Client: The target is a copper(I)-binding protein from Burkholderiaceae.

Target sequence: MRFISLLIGAVSFLSVCAHAQTIPAVTLPFETHAAYFSREVTSPTILDPQVFVHDKNARAERHWQGIEHVAGVRNAQVDDASATDLYTARGTPLGMTAGQWFTAGGIVILKPRADGREDVTVQLHGLKPGGKFSLFENHFDQQPTGFTPVDGKGSGNSFVADSNGFASVSMITPVRMNHANAVLVVYHSDNETHGSERGAIGETAHHQLIARVPDLQTN

Starting minibinder sequence: MSEREERREALEEARKALLRVSAIFFEENGPKLNDPSISPEEREVILRIFRFFSEVRREILRLLSRA

Backbone model:
């Protein structure tokens, strides 16, 4: 009977259609780490946990993010005057003013690859001209929060801002990011990068900008 | 919701909208900054607009700090 041969051809067409699905690229805005942090801890003041201003009345303490700072400095706030010089937790110059630090911004573009890797491009402005930076990925699903170099190996995750305080850099991350992750821009106040390590947080390495990855599957 | 909570919610909505608008501008104009044929004048205009969006964002954060 000739009716059984027609059913086999239809299954082959369904298999071909199943292989075409891709995840589209997404563009995410950076926000200042101060704004992100202050929202996460529900602070009424928008403060930066990792950079400081002179305050002759400030005592030495260990406070935000477990960072110990010397006497004579307090955490910088978004309300600080734009010309105010910034300092490290050790009271050494950061090499930036509050105006420079809090007006940086940019985007990250995430383009998934078919092999499960992802192209990561950042475009940044308002950086310290000639300043040294590195890109890290936050892992909020780890306890404590994990930090890995965006390029995976830490051999290509650093860059120098140009004379206009602009940077445009691309790299490949080994595993596609998801909503447990963020892209993090780290400024190096000692002009040293450390590959797969951020450095001493609040002393020589400072989180300036963050872009949290949203849930890319549901919206 | 209290009047204070309504004002804070409005400022947060403004902050989010500004981030989205600035991201659209970056996506359209950011690639031009890597184009060697771009004039110095056009490059400077794009960078000034980026800086303007960041300054407005900072002012919204200052308003949120005073809420």
């Amino acid at each position: 009977m000739r009716f059984i041969s027609l059913l086999i051809g239809a299954v082959s067409f369904l298999s071909v259609c199943a292989h075409a699905q891709t995840i589209p690229a997404v563009t995410l805005p950076f926000e200042t780490h101060a704004a992100y942090f202050s929202r996460e801890v529900t602070s009424p003041t928008i403060l930066d946990p990792q950079v400081f201003v002179h305050d002759k009345n400030a005592r030495a303490e260990r406070h935000w993010q477990g960072i110990e700072h010397v006497a004579g400095v307090r955490n910088a706030q978004v309300d600080d005057a734009s010309a105010t010089d910034l300092y490290t937790a050790r009271g050494t110059p950061l090499g930036m003013t509050a105006g420079q630090w809090f007006t940086a911004g940019g985007i990250v573009i995430l383009k998934p690859r078919a092999d499960g890797r992802e192209d990561v491009t950042v475009q940044l402005h308002g950086l310290k001209p000639g300043g040294k930076f590195s890109l890290f990925e936050n892992h909020f699903d780890q306890q404590p929060t994990g930090f890995t170099p965006v390029d995976g190996k830490g051999s290509g995750n650093s860059f120098v801002a140009d004379s206009n305080g602009f940077a445009s850099v691309s790299m490949i991350t080994p595993v596609r990011m998801n909503h447990a992750n963020a892209v993090l821009v780290v400024y190096h106040s000692d002009n040293e990068t450390h590959g797969s390590e951020r450095g001493a947080i609040g002393e020589t390495a400072h989180h300036q900008l963050i872009a949290r990855v949203p849930d890319l599957q549901t919206n | 919701m209290s009047e204070r909570e309504e004002r804070r919610e409005a400022l947060e909505e403004a902050r989010k909208a500004l981030l989205r608008v600035s991201a659209i501008f970056f996506e359209e104009n950011g690639p031009k900054l890597n184009d060697p044929s771009i004039s110095p004048e056009e490059r400077e205009v794009i960078l000034r607009i980026f800086r303007f969006f960041s300054e407005v964002r900072r002012e919204i954060l200052r308003l949120l700090s005073r809420a």

Consultant: Every structure and binding outcome here is a computed prediction, not a measurement.

Client: The first step is F50D/R66M. Binder F50 rests against target H125 and makes a backbone hydrogen bond to it, while binder R66 forms a salt bridge with target D79. Does affinity go up or down?

Consultant: Neither direction, the predictions suggest. The binder shifts its pose, with D50 against target P29 and M66 lacking a steady partner. The rearrangement may offset the lost contacts. The starting design remains the template, the best design so far, on which each step builds.

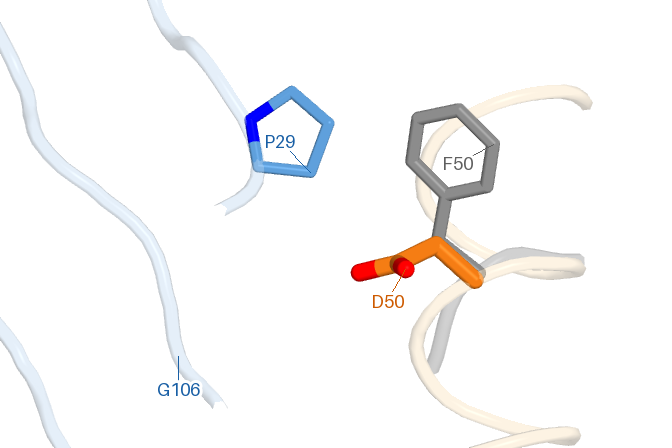
F50D near target P29 and G106, with the old binder laid onto the new pose, the old side chain gray, the new one orange and target residues blue. Each close-up shows one of several predicted models, with close polar atoms joined by dashes; the text counts only contacts that most of the models share.

Client: Characterise the outcome of R43A/R62S. Binder R43 has a salt bridge to target D162. Binder R62 has one to target D79, lies against V78 and D79, and hydrogen-bonds to the backbone of V78 and D80.

Consultant: Impaired binding is predicted, so the template stays. The pose changes, and neither short side chain keeps hold of the target. Losing R62's network is a plausible cause, but this step cannot separate the swaps.

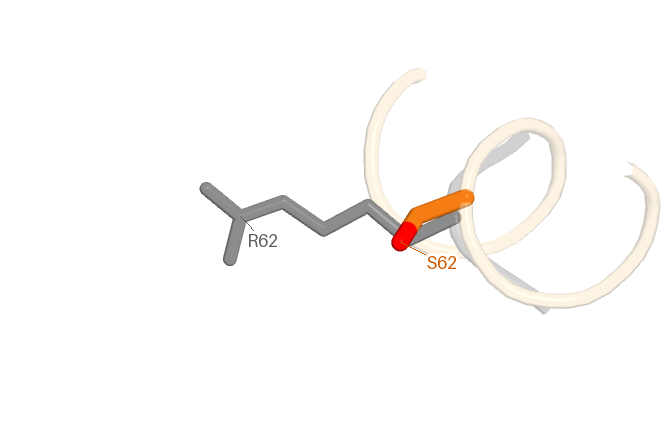
R62S, with the old binder laid onto the new pose and no target residue near enough to draw.

Client: Binder L47 touches target N164. Binder R58 lies against target V78 and F102, hydrogen-bonding to S82 and the backbone of V78 and D80. Suppose L47F/R58L were present. Would this be a poorer binder?

Consultant: No, a better one is predicted, and it becomes the template. F47 meets target F166, and L58 nestles against target V78, F102 and T103. Binder R62 picks up the bond to target S82, and binder S65 settles against target I46. Matching nonpolar side chains to nonpolar patches probably helps, though neither swap can take sole credit.

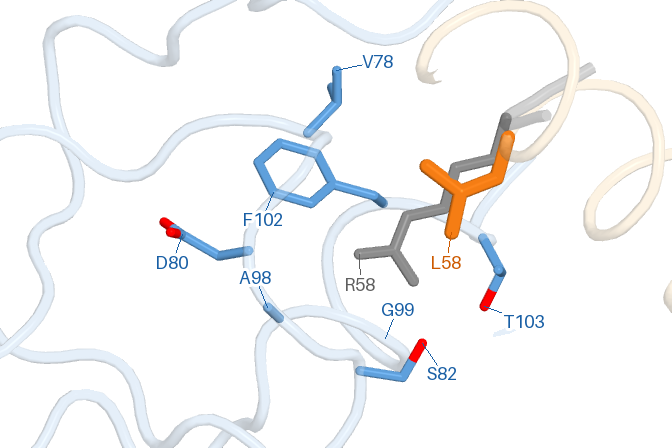
R58L among target V78, D80, S82, F102 and T103.

Client: Binder R15 forms a salt bridge with target E31, close to the target's positive R39, and binder A23 touches target P29. True or false: R15K/A23E weakens binding.

Consultant: True, it is predicted to weaken, and both swaps are dropped. K15 loses the bridge yet stays near R39, while E23 lies against target T27. Either uncompensated repulsion or the larger, charged residue at 23 could be responsible.

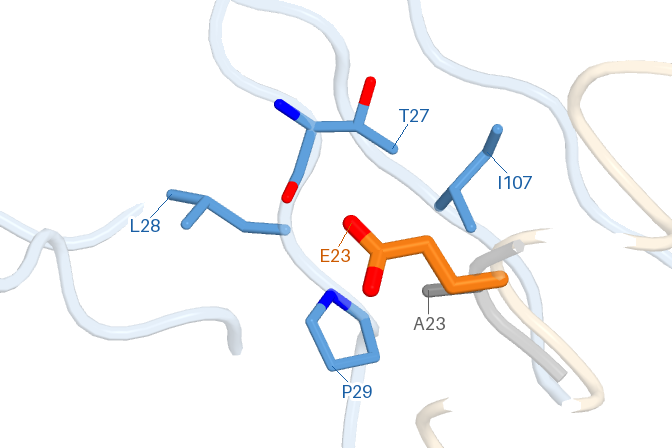
A23E beside target T27, L28, P29 and I107.

Client: Binder R51 only grazes target H125. Might R51T be expected to bind more poorly?

Consultant: No; predicted binding is similar, and the template keeps R51. Threonine also just skims H125, which suggests that little depends on this side chain's length or charge.

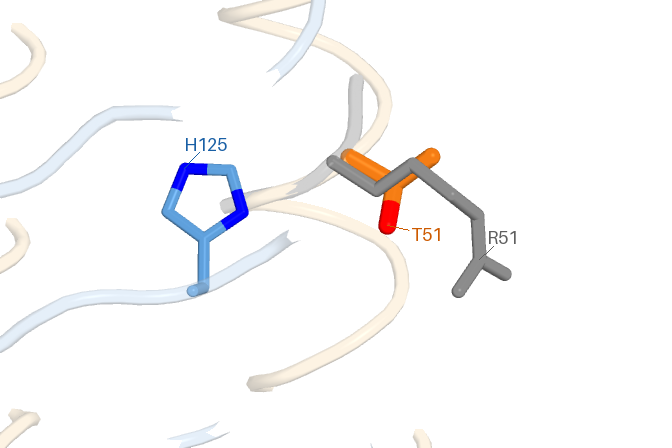
R51T near target H125.

Client: Binder N34 hydrogen-bonds to target S168. Does N34A push affinity up or down?

Consultant: Neither, as modelled, so N34 stays. Alanine has no lasting target contact. The bond may be worth little because water can satisfy the same polar groups.

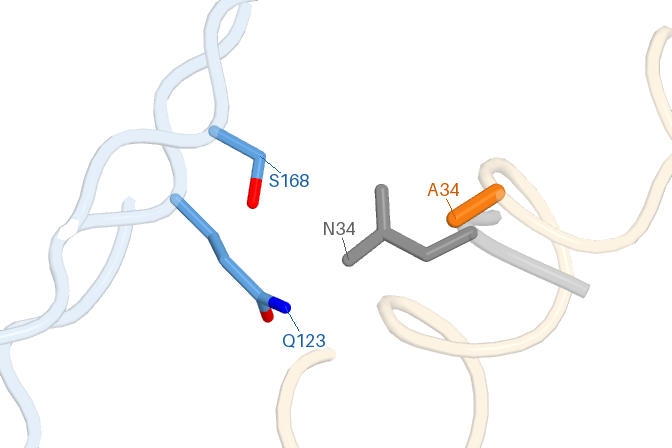
N34A near target Q123 and S168.

Client: Binder R66 lies against target D79 in a salt bridge. How would you characterise R66D?

Consultant: Essentially unchanged binding is predicted, leaving the template as it is. D66 instead touches target P44 and uses its backbone to hydrogen-bond with P44 and T45. This end of the helix seems able to trade one attachment for another.

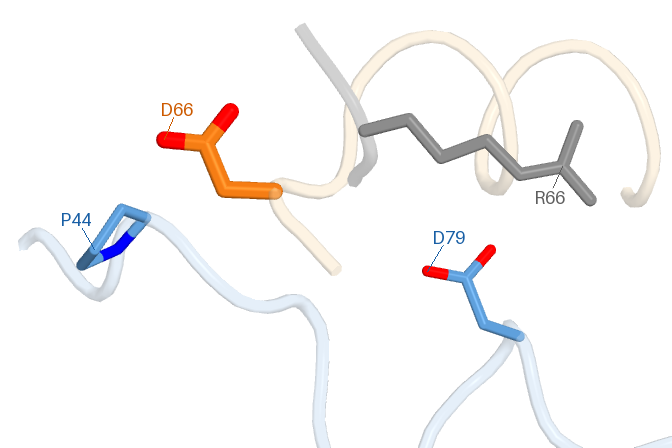
R66D with target P44 and D79.

Client: Binder R62 now leans on target V78 and hydrogen-bonds to S82 and the backbone of V78 and D80. Suppose R62Y were present. Would binding be poorer?

Consultant: Yes, far poorer in the prediction, so R62 stays. Tyrosine rests on target D79 without those bonds. Binder S65 also loses its bond to the target's I46 backbone, and binder R66 its bridge to D79. Arginine's flexible chain ends in several hydrogen-bond donors, an arrangement that a rigid ring with one hydroxyl probably cannot replace.

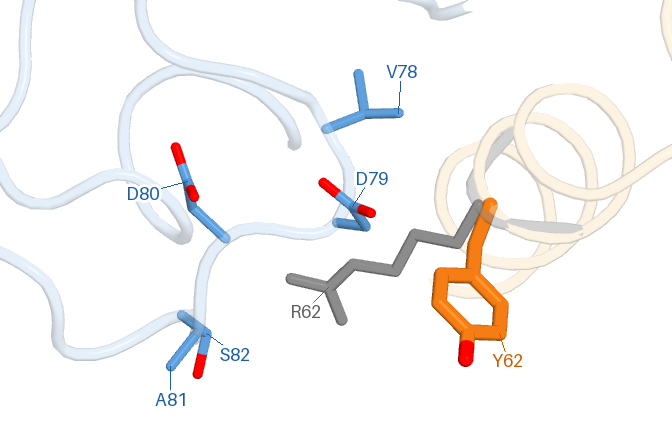
R62Y beside target V78, D79, D80, A81 and S82.

Client: Binder R43 still pairs with the negative charge of target D162. True or false: R43K makes a weaker binder.

Consultant: False, it is predicted to be stronger, and K43 joins the template. Yet lysine finds no steady target partner, and binder N34 loses its bond to target S168. The contacts do not explain this gain.

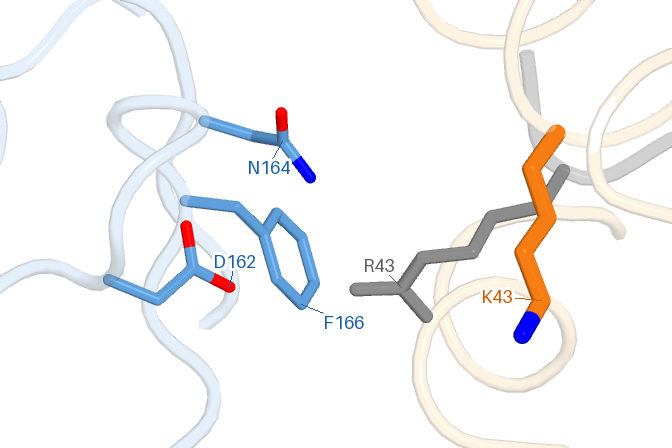
R43K near target D162, N164 and F166.

Client: Binder F26 sits against target G106, I107 and H125. Might F26Y bind more poorly?

Consultant: No; similar binding is expected, and F26 remains. Tyrosine keeps those contacts, reaches target Q123, and hydrogen-bonds to H125's side chain and backbone. Binder F50 also regains its backbone bond to H125. The new bonds may only repay the cost of stripping water from the hydroxyl.

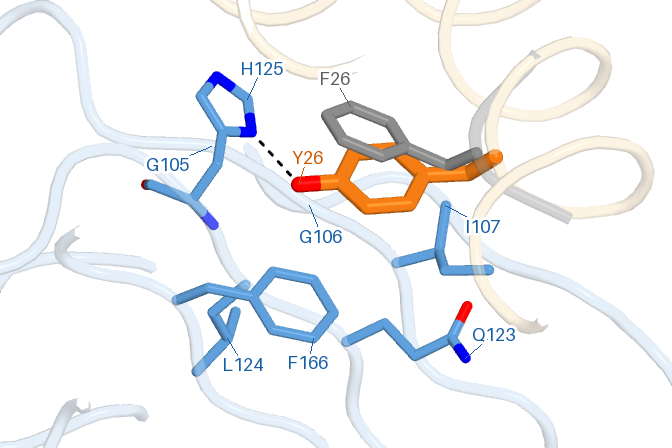
F26Y among target G106, I107, Q123, H125 and F166.

Client: Binder L58 fits against target V78, F102 and T103. In your view, does L58F move affinity up or down?

Consultant: Down, by a large predicted margin, so L58 is kept. Phenylalanine touches the same residues, but binder R62 loses its bond to target S82. The broad, rigid ring may crowd a site that accommodates leucine or flexible arginine. Being nonpolar is apparently not enough here.

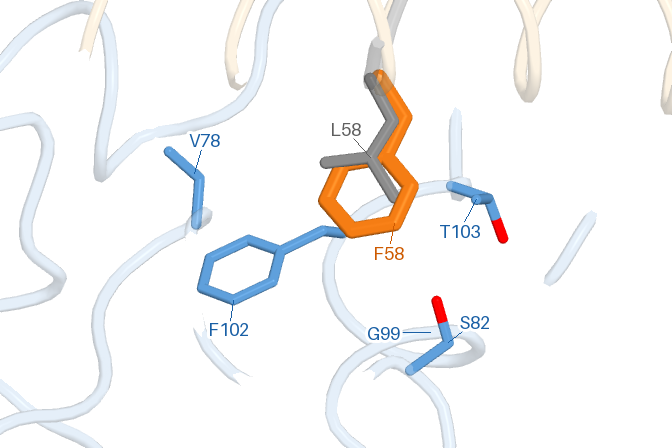
L58F among target V78, S82, G99, F102 and T103.

Client: In this template, binder A23 only brushes target P29 and I107. Characterise A23E on its own.

Consultant: Impaired binding, by prediction, and alanine stays. E23 presses on target T27 and P29, while binder L19 loses contact with P29 and binder E27 stops resting on T27. Glutamate seems to displace its neighbours, which may also have contributed to the R15K/A23E result.

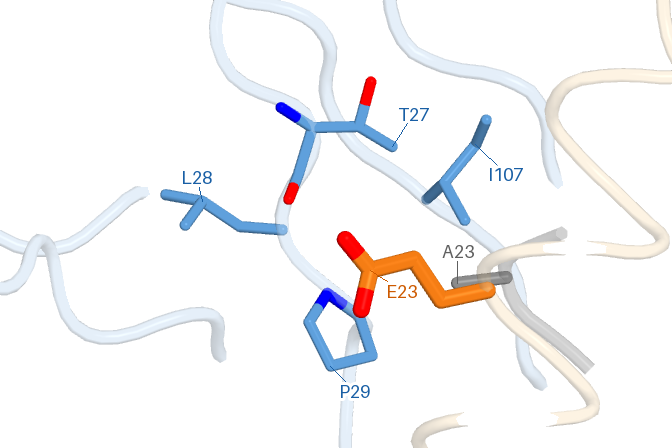
A23E with target T27, L28, P29 and I107.

Client: Binder F26 contacts target G106, I107 and H125, and binder F50 also meets H125. Suppose F26Y/F50Y were present. Would the binder be poorer?

Consultant: No, it is predicted to be about as good, and the template holds. Both rings keep their partners, and Y26 hydrogen-bonds to H125. However, binder R57 loses its bond to the target's A104 backbone, and binder R62 its contact with target D79. The gains and losses may cancel.

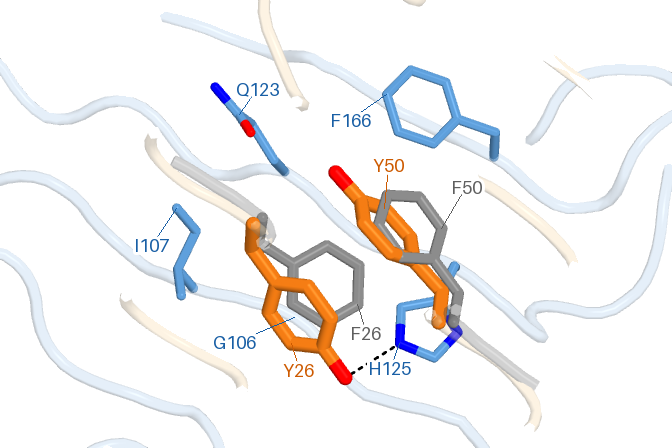
F26Y/F50Y with target G106, I107, Q123, H125 and F166.

Client: Binder F50 still rests on target H125. True or false: F50L weakens binding.

Consultant: False, modelled binding is stronger, and L50 enters the template. Leucine keeps the H125 contact. Binder F26 gains a backbone hydrogen bond to target Q123, while binder S54 loses its bond to H125. A smaller nonpolar side chain may let the neighbouring helix settle better onto the target's strands.

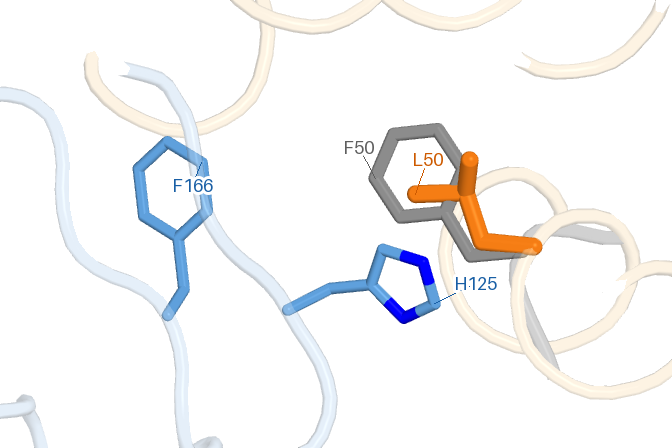
F50L beside target H125 and F166.

Client: Binder L33 touches target F166, and binder L50 touches target H125. Might L33V/L50K be expected to bind more poorly?

Consultant: Yes, much poorer binding is expected, so both leucines stay. No reliable pose emerges, leaving the new contacts unknown. Valine may fall short of F166, or lysine may bury an unpaired charge. Neither swap is isolated, and aspartate at 50 is tolerated in the shifted pose of F50D/R66M, so charge alone is an uncertain explanation.

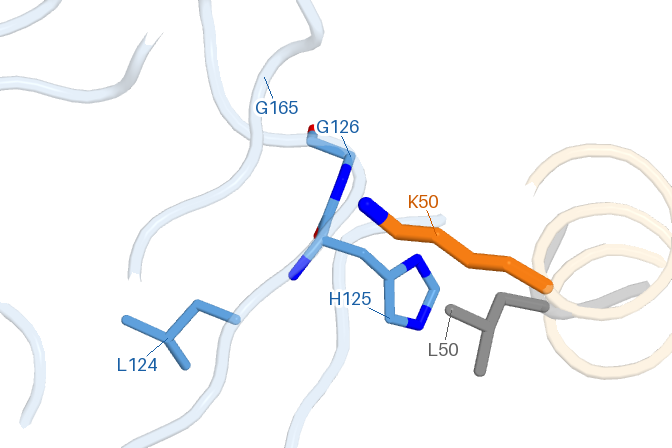
L50K near target L124, H125, G126 and G165, with the variant laid onto the earlier design's pose.

Client: Binder E27 lies against target T27 and hydrogen-bonds to it. Does E27T send affinity up or down?

Consultant: Neither direction, it seems from the prediction, and E27 is retained. The binder's new threonine makes only glancing contact with target T27, I107 and Q123, so the glutamate's bond appears dispensable.

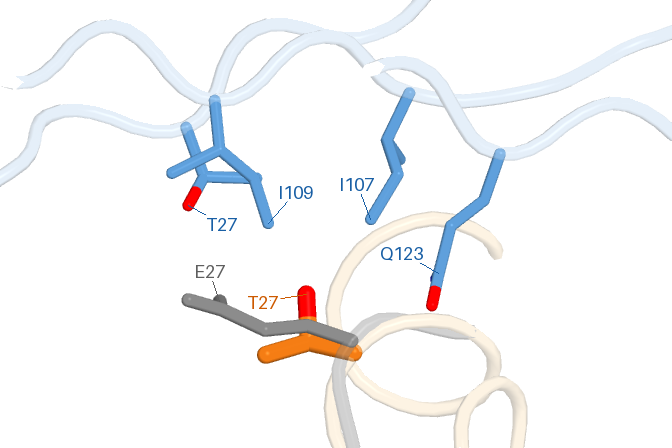
Binder swap E27T near target T27, I107, I109 and Q123.

Client: Binder L64 scarcely reaches target I46. Characterise the outcome of L64W.

Consultant: Computed binding is about unchanged, so L64 stays. Tryptophan lies against I46, binder R8 bonds to the target's P44 backbone, and binder S54 regains its bond to target H125. Meanwhile, binder S65 stops resting on I46, and binder F26 loses its bond to target Q123. The bulk seems to redistribute contacts without net benefit.

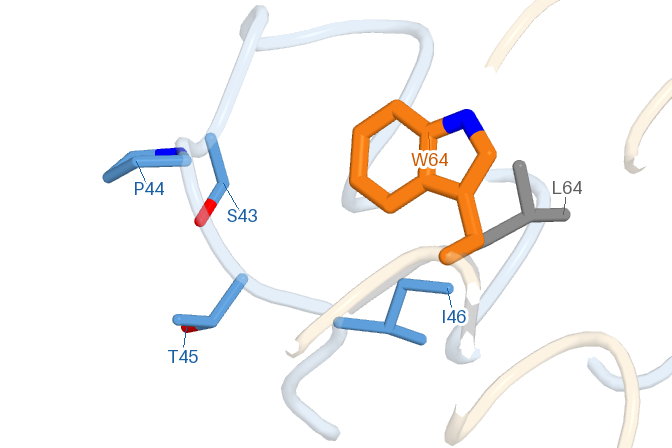
L64W beside target S43, P44, T45 and I46.

Client: Binder R66 holds its salt bridge to target D79. Suppose R66E were present. Would binding suffer?

Consultant: No, it is predicted to stay about as good, and R66 remains. Like aspartate, glutamate touches target P44 and makes backbone hydrogen bonds with P44 and T45. Binder E27 also gains contact with target I107. Again, the bridge looks replaceable.

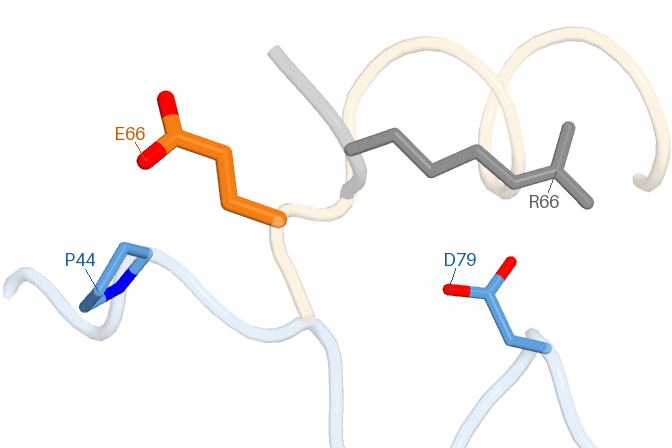
R66E with target P44 and D79.

Client: Which design comes out best overall?

Consultant: The template carrying R43K/L47F/F50L/R58L. Its predicted binding is far better than the starting design's, and its interface is modelled with confidence.

Its sequence: MSEREERREALEEARKALLRVSAIFFEENGPKLNDPSISPEEKEVIFRILRFFSEVRLEILRLLSRA

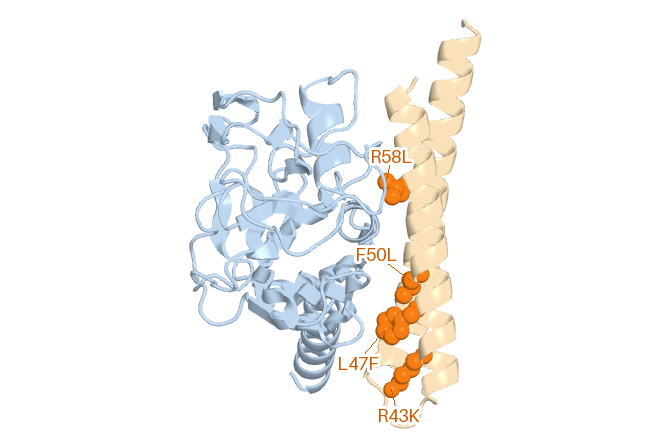
The whole final complex, with the target pale blue, the binder pale orange and the side chains changed by R43K/L47F/F50L/R58L as orange spheres.

Client: What does this target want from a binder?

Consultant: The predictions favor well-fitted nonpolar side chains on two patches. On the target's strands, binder F26 spreads an aromatic ring across G106, I107, Q123, L124, H125 and F166. Binder L33 and F47 also meet F166, and leucine at 50 suits H125 better than phenylalanine does. On the other patch, binder L58 and L61 cover target V78 and its surroundings, while the arginine at binder 62 hydrogen-bonds to target S82 and the nearby loop backbone.

Around these, binder R15 pairs with target E31, binder L19 covers target P29, and binder S54, R57 and S65 bond to the target's backbone. Binder position 23 does better with small alanine, and 43 with lysine over arginine, for unclear reasons.

The predictions argue against aromatic rings at binder 58 or 62, glutamate at 23, and the pairs R43A/R62S and L33V/L50K. Binder positions 27, 34, 51, 64 and 66 tolerate the swaps tried, and an extra hydrogen bond or salt bridge does not by itself mean better predicted binding.